Mutating a nanobody against a Sphingomonas OmpA family protein

A proline in a helical stretch of the target, an OmpA family protein from an unclassified Sphingomonas, marked the binding site: both CDR1 and CDR3 of the starting nanobody rested on it. All structures and outcomes here were computed, by predicting each complex and assessing its interface, and none was measured.

Target sequence: MPGLLLPALIASALVTAAPAQEVQRHSTVYFTPDSVEVVPEAEPALDYVVQAMLAHPEMRARLSGHTDRVGTTDYNLGKSQRMAASVARYLSDHGILPARISTIAYGETRPAVATADGARNPLNRRVEIELIGG

Starting nanobody: QVQLQESGGGLVEAGGSLRLSCLGSGLTVKFEVMGWFRQAPGKEREFVASIVWEDDETNYADSVKGRFTISRDNAKNTVYLQMSSLKPEDTAVYYCAGLTRSSIKVWGQGTQVTVSS

The predicted pose of the binder on its target:
Amino acid sequence: MPGLLLPALIASALVTAAPAQEVQRHSTVYFTPDSVEVVPEAEPALDYVVQAMLAHPEMRARLSGHTDRVGTTDYNLGKSQRMAASVARYLSDHGILPARISTIAYGETRPAVATADGARNPLNRRVEIELIGG
Amino acid sequence: QVQLQESGGGLVEAGGSLRLSCLGSGLTVKFEVMGWFRQAPGKEREFVASIVWEDDETNYADSVKGRFTISRDNAKNTVYLQMSSLKPEDTAVYYCAGLTRSSIKVWGQGTQVTVSS
Repeated sequence: MPGLLLPALIASALVTAAPAQEVQRHSTVYFTPDSVEVVPEAEPALDYVVQAMLAHPEMRARLSGHTDRVGTTDYNLGKSQRMAASVARYLSDHGILPARISTIAYGETRPAVATADGARNPLNRRVEIELIGG
Repeated sequence: QVQLQESGGGLVEAGGSLRLSCLGSGLTVKFEVMGWFRQAPGKEREFVASIVWEDDETNYADSVKGRFTISRDNAKNTVYLQMSSLKPEDTAVYYCAGLTRSSIKVWGQGTQVTVSS
């Protein structure tokens, strides 16, 4: 009886990053009404962005901060900047050089859902992330 | 665990009507806003309508204003989309979505609406 053990040929699949043209270029993270901090539930989306940017060193992130229309225009401009800054900090804490990250604040002026002035809509309380280049 | 389930999709002739329903399960979760999005073949998913839970504020995409109405049933954690005067360009997969008070976004699996000319 041949007791020949076949060697286990483990084909090492090379795990390669998705080509740049296949990277998801737009992501959105949402915020609670009382905070400008990234919520834990946003972390998987942000981790995807980090991994894409680490795999493609030429990519830059453009972060756009947005609020709903509750509060003054000046307050919401400042809040949207702090929201974008919180996302930028998450990316830099996970290895993305600050020079690859830009922020802009729109306050309430670029809504995802048009509302009357003073109206709440949680779909507007967000940071949009656009990956550029690569 | 929160789940959203759409129903009411199907095939309808242009000018016809459909009513979509979205039932939320996992009943301890409170939504801050619920709404409908749609995705036509080869296009990006687009906003259709939303309703804010606290004050019932409704908002619509321009392409559906006057034809679609969003509503809800507080007792059943259910959101509806009444669609009237349907056009072939309304053909899409319609997704129910909600944003919880903890800012978790929840999607349903989608329901197909096909409007024949």

Numbering ran sequentially along each chain, with no antibody scheme. At the start, the binder's CDR1 met target P122, L123 and R125, its CDR2 met target V113, R120 and N121, and its CDR3 reached target Y30, F31, T32, E41 and P122.

In round 1, with S to R at position 102 and S to L at position 103, the binder was predicted to grip the target better. In CDR3, S102 had only grazed the target, whereas R102 formed a salt bridge with target E41. L103 gave up serine's hydrogen bonds to the target backbone but lay against target Y30, F31, T32 and V39. Either mutation could have helped, and both were kept.

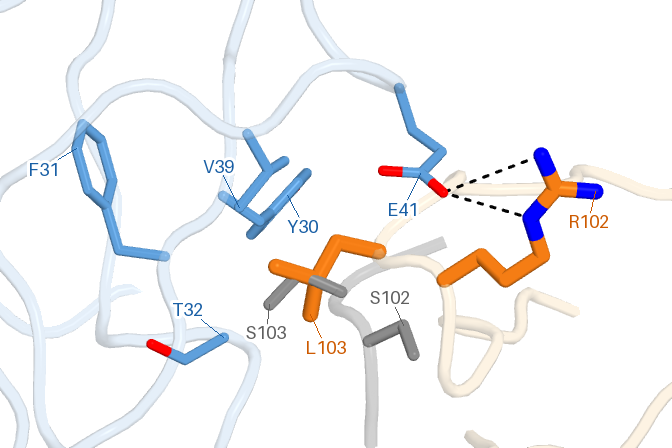
S to R at position 102 and S to L at position 103, old side chains gray and new orange, with target Y30, F31, T32, V39 and E41 in blue. Throughout, dashed lines are the polar contacts of just the one model drawn; the text counts only contacts that most of the models share.

In round 2, when the binder carried D to E at position 55, its computed affinity held steady. Both acids paired with target R120 from CDR2, so the extra length apparently added nothing. D55 stayed.

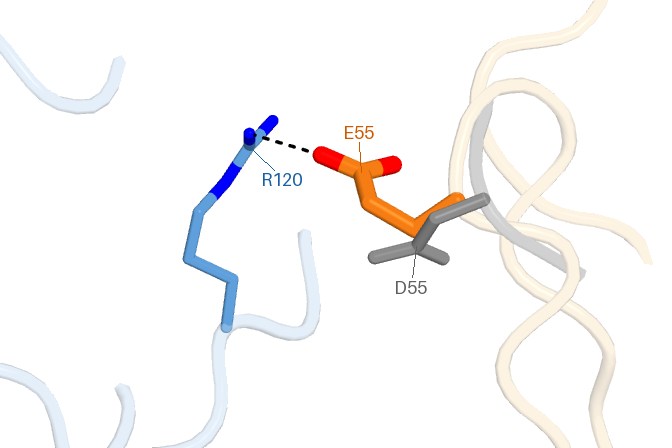
D to E at position 55, beside target R120.

In round 3, predicted affinity following V to L at position 52 increased greatly over the best design so far. This CDR2 valine had only skimmed the target, while leucine settled against target R120 and N121, probably because its longer side chain closed a gap. L52 was carried forward.

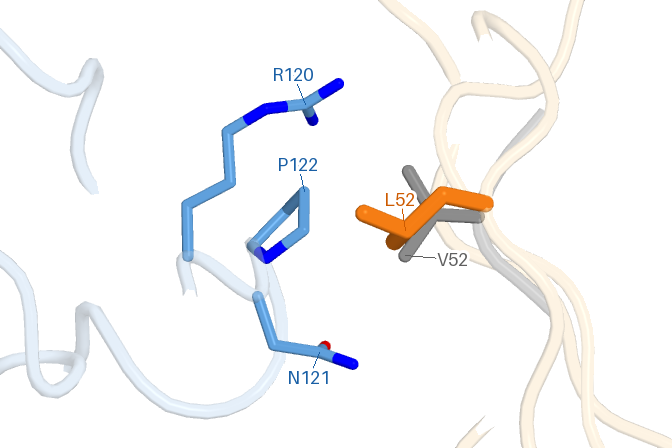
V to L at position 52, with target R120, N121 and P122.

Per the model, round 4's V to S at position 33 and L to V at position 52 probably impaired recognition severely. The binder could not be placed reliably. Binder V33, in CDR1, had covered target P122 and L123, so both mutations plausibly removed nonpolar contact. Neither was kept.

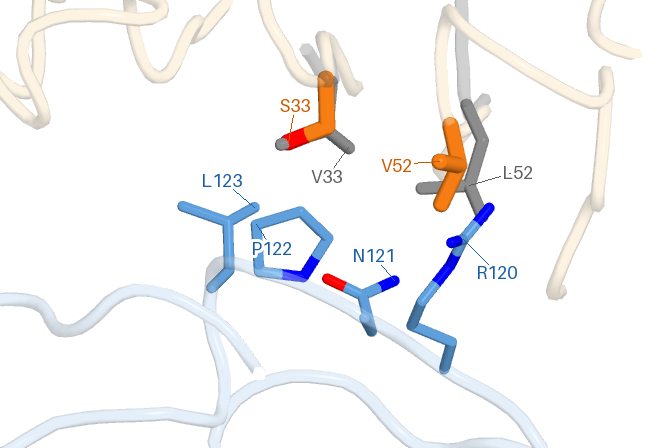
V to S at position 33 and L to V at position 52, with target R120 through L123.

In round 5, with S to F at position 50 and D to N at position 55, the modelled grip was far worse. In CDR2, serine's hydrogen bond to target N121 gave way to a ring against target V113, T115 and N121, perhaps too bulky there. N55 just brushed target R120, and D55 had no stable contact in this comparison. The pair was dropped.

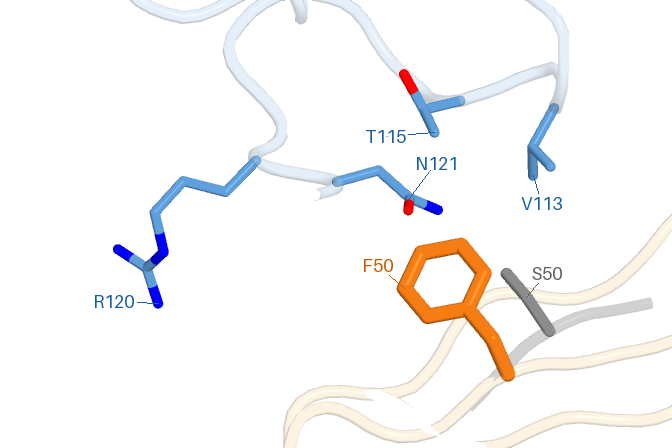
S to F at position 50, with target V113, T115, R120 and N121.

When the binder carried S to T at position 50 in round 6, its predicted affinity rose. Threonine preserved the hydrogen bond to target N121 and added contact with target V113, presumably through its extra methyl group. T50 was kept.

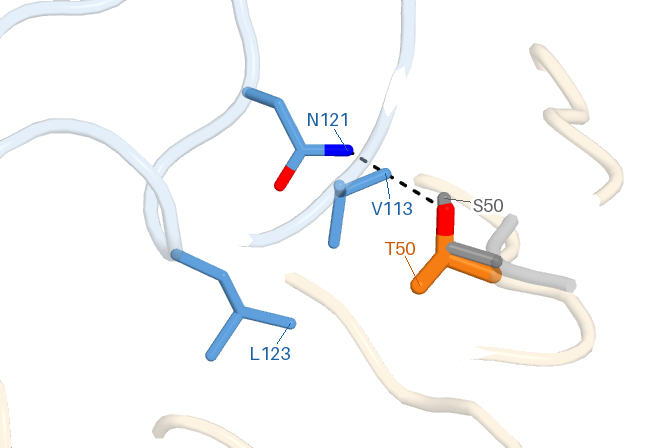
S to T at position 50, with target V113, N121 and L123.

In round 7, computed affinity following D to G at position 56 was maintained. Neither residue at this CDR2 position engaged the target consistently, and D56 stayed.

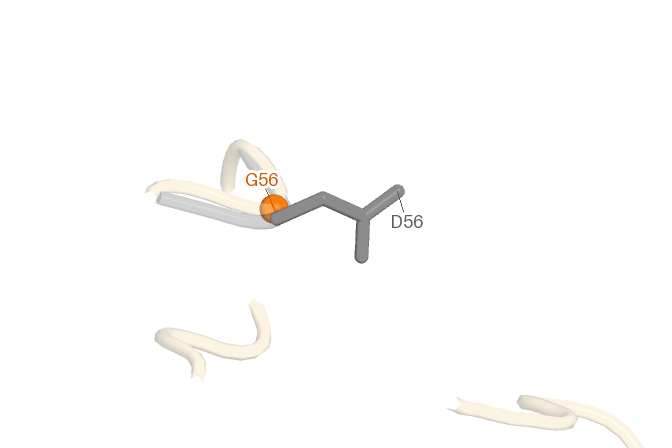
D to G at position 56, with no target residue near enough to draw.

According to the model, L to E at position 52 in round 8 probably weakened recognition greatly. Leucine had leaned on target R120, but glutamate hardly reached it and formed no salt bridge. Arginine has a nonpolar stem as well as a charged tip, and this position seemed better suited to nonpolar contact. L52 stayed.

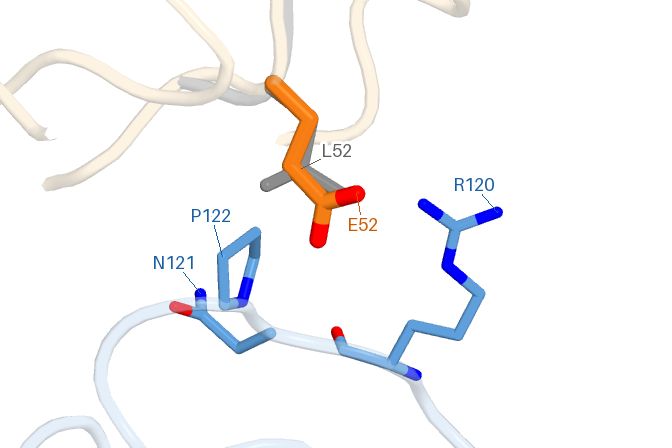
L to E at position 52, with target R120, N121 and P122.

With L to I at position 103 in round 9, the binder was predicted to hold the target less well. Isoleucine still met target Y30, T32 and V39 but missed F31, suggesting that the branch point mattered. Binder D55 also lost its salt bridge to target R120. L103 was retained.

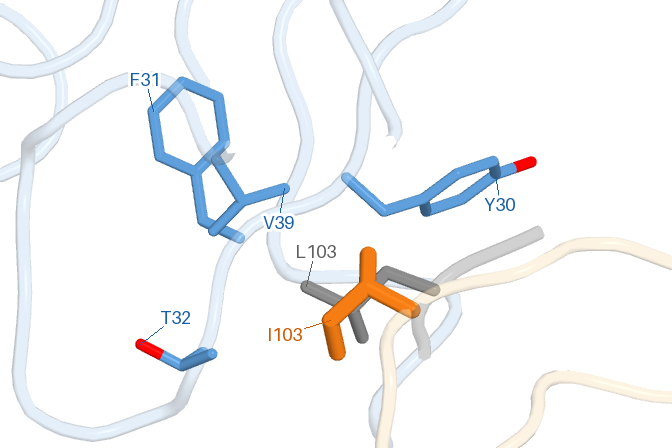
L to I at position 103, with target Y30, F31, T32 and V39.

In round 10, when the binder carried E to F at position 32, its expected affinity fell. The CDR1 ring still touched target P122 but could not replace glutamate's salt bridge to target R125, and binder L103 lost contact with target T32. The mutation was discarded.

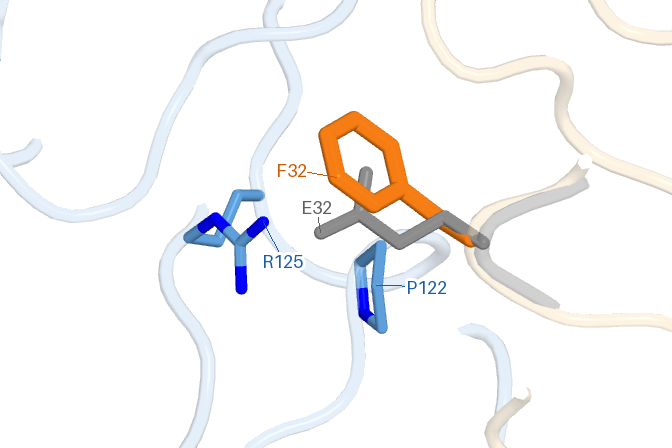
E to F at position 32, with target P122 and R125.

In round 11, predicted affinity following E to Q at position 32 and K to P at position 105 increased. Q32 stayed on target P122 without the R125 salt bridge. P105 stayed against target Y30, giving up lysine's hydrogen bond to it and its contact with target L123. These losses did not explain the gain, though proline may have stiffened CDR3. Both mutations joined the best design so far.

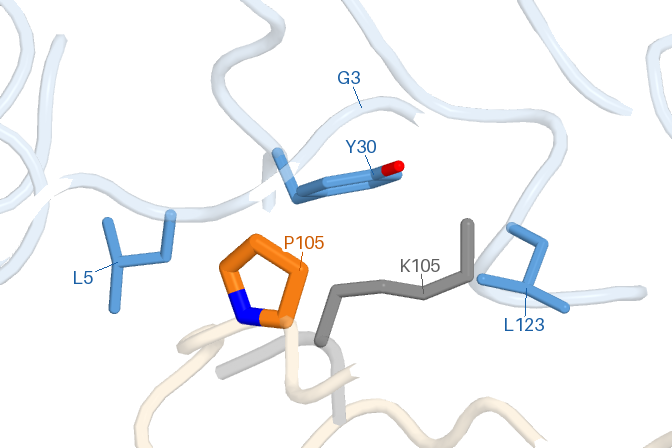
K to P at position 105, with target G3, L5, Y30 and L123.

Per the model, round 12's Q to I at position 32 and V to L at position 33 probably damaged recognition badly. Both positions kept their target partners, P122 and, for position 33, L123, but binder T50 lost its hydrogen bond to target N121. The altered CDR1 may have shifted the binder. Neither was kept.

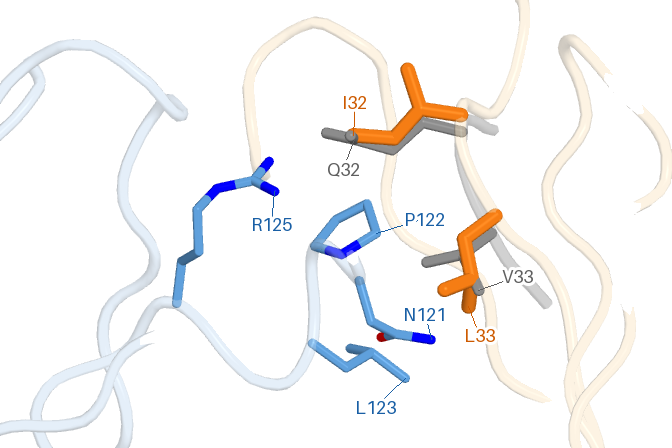
Q to I at position 32 and V to L at position 33, with target N121, P122, L123 and R125.

With L to Y at position 99 in round 13, the predicted grip was much poorer. This CDR3 leucine had spanned target Y30 and P122. Tyrosine gave no trustworthy binding geometry, so crowding by its larger, more polar ring remained a guess. L99 stayed.

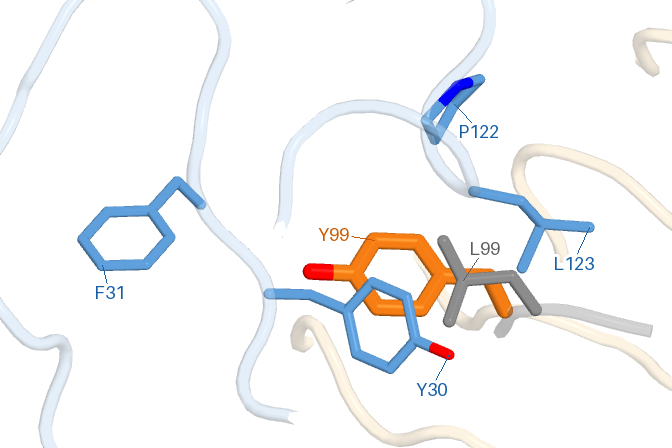
L to Y at position 99, with target Y30, F31, P122 and L123.

When the binder carried Q to Y at position 32 in round 14, its computed affinity dropped. Contact with target P122 persisted and binder L99 gained target L123, but the hydrogen bond from binder T50 to target N121 disappeared. As with phenylalanine, a ring seemed to fit poorly here. Q32 stayed.

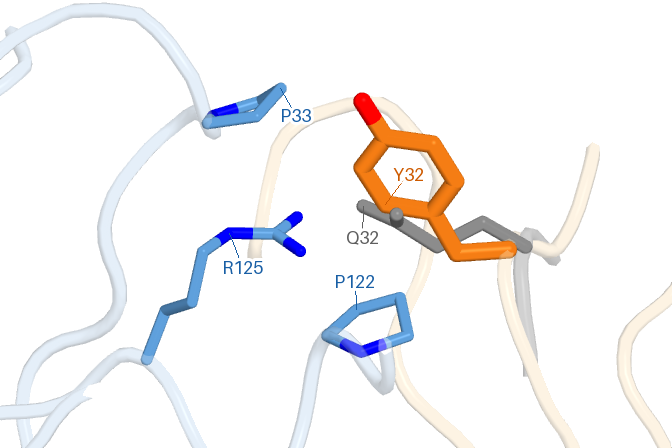
Q to Y at position 32, with target P33, P122 and R125.

In round 15, modelled affinity following V to F at position 33 decreased sharply. No dependable arrangement of the complex emerged. The space valine filled against target P122 and L123 was probably too tight for a ring, and V33 was retained.

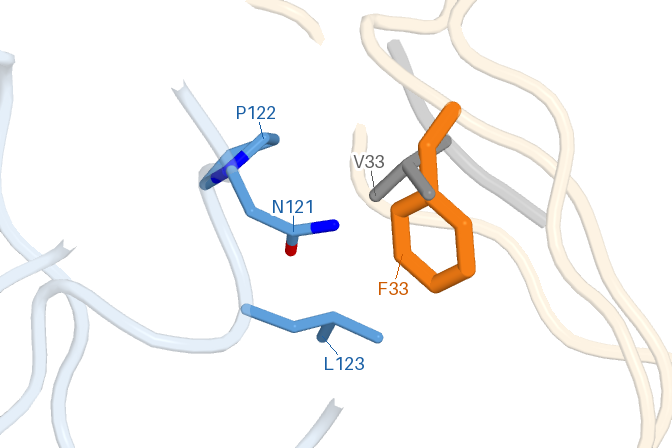
V to F at position 33, with target N121, P122 and L123.

In the model, round 16's L to I at position 52 and D to L at position 55 probably impaired recognition. L52 had rested on target R120 and P122, which isoleucine only grazed, and L55 lost aspartate's salt bridge to R120. Either loss could have been responsible, and both mutations were dropped.

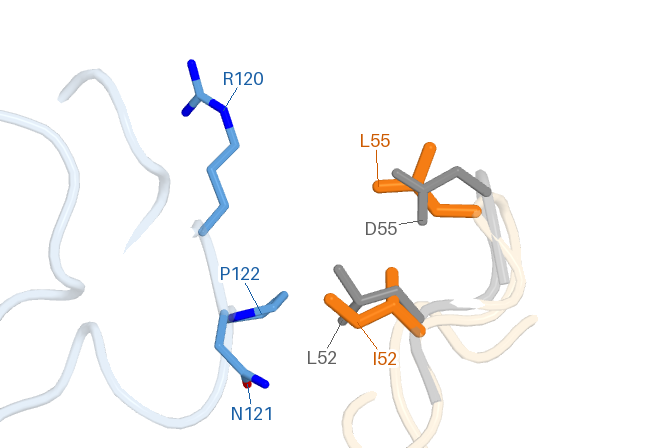
L to I at position 52 and D to L at position 55, with target R120, N121 and P122.

With T to W at position 50 in round 17, the binder was predicted to grip far worse. Tryptophan touched target V113, T115 and N121 and hydrogen bonded to the A114 backbone. However, the hydrogen bond to N121 vanished, and binder L52 and D55 both let go of target R120, as if the bulk had displaced CDR2. T50 stayed.

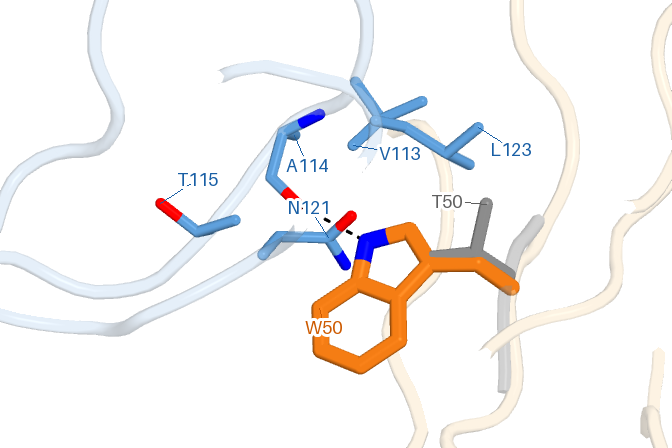
T to W at position 50, with target V113, A114, T115, N121 and L123.

In round 18, when the binder carried R to S at position 102 and I to V at position 104, its predicted affinity held steady. S102 touched target E41 without a salt bridge, and CDR3 position 104 remained marginal to that residue. This suggested that the bridge contributed little. Neither mutation was adopted.

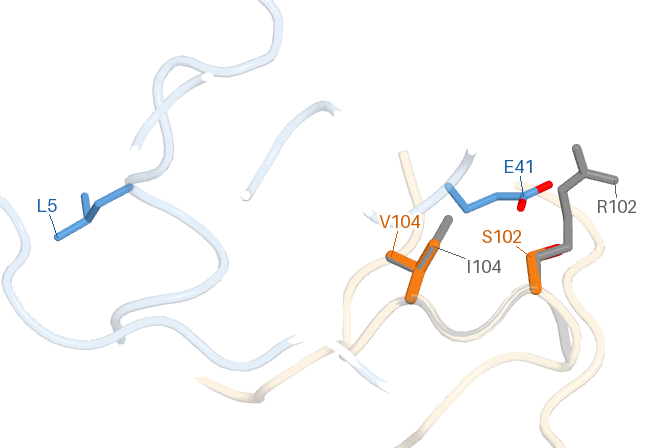
R to S at position 102 and I to V at position 104, with target L5 and E41.

The best design overall came from round 11, with a confidently modelled interface and far better predicted binding than the start. Its new residues were Q32, T50, L52, R102, L103 and P105.

Final sequence: QVQLQESGGGLVEAGGSLRLSCLGSGLTVKFQVMGWFRQAPGKEREFVATILWEDDETNYADSVKGRFTISRDNAKNTVYLQMSSLKPEDTAVYYCAGLTRRLIPVWGQGTQVTVSS

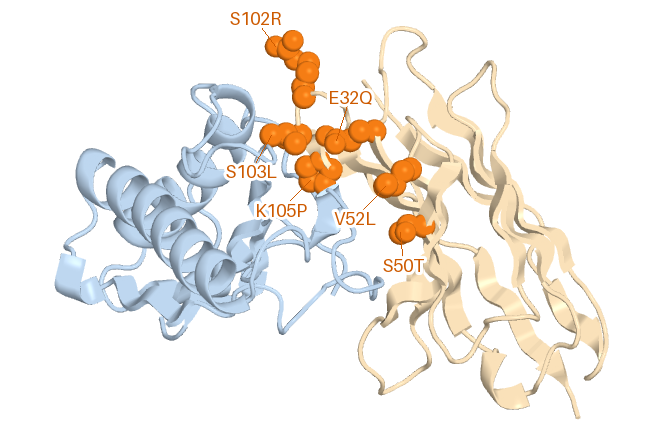
The final complex, target pale blue and binder pale orange, with side chains that differ from the start as orange spheres.

The predictions favored closely fitted aliphatic side chains on the binder: V33 against target P122 and L123, L52 along target R120, L99 between target Y30 and P122, and L103 over target Y30, F31 and V39. At binder position 50 they favored a small hydroxyl residue, with threonine both hydrogen bonding to target N121 and touching V113. Binder Q32 and P105 were favored as a pair, never tested apart. Salt bridges seemed less decisive: either acid served at position 55, and those to target E41 and R125 could be lost alongside other mutations without a predicted cost.

The predictions argued against aromatic rings at binder positions 32, 33, 50 and 99, a shorter or acidic residue at 52, and even isoleucine at 103. Extra contacts did not pay off when they came at the expense of the hydrogen bond to target N121.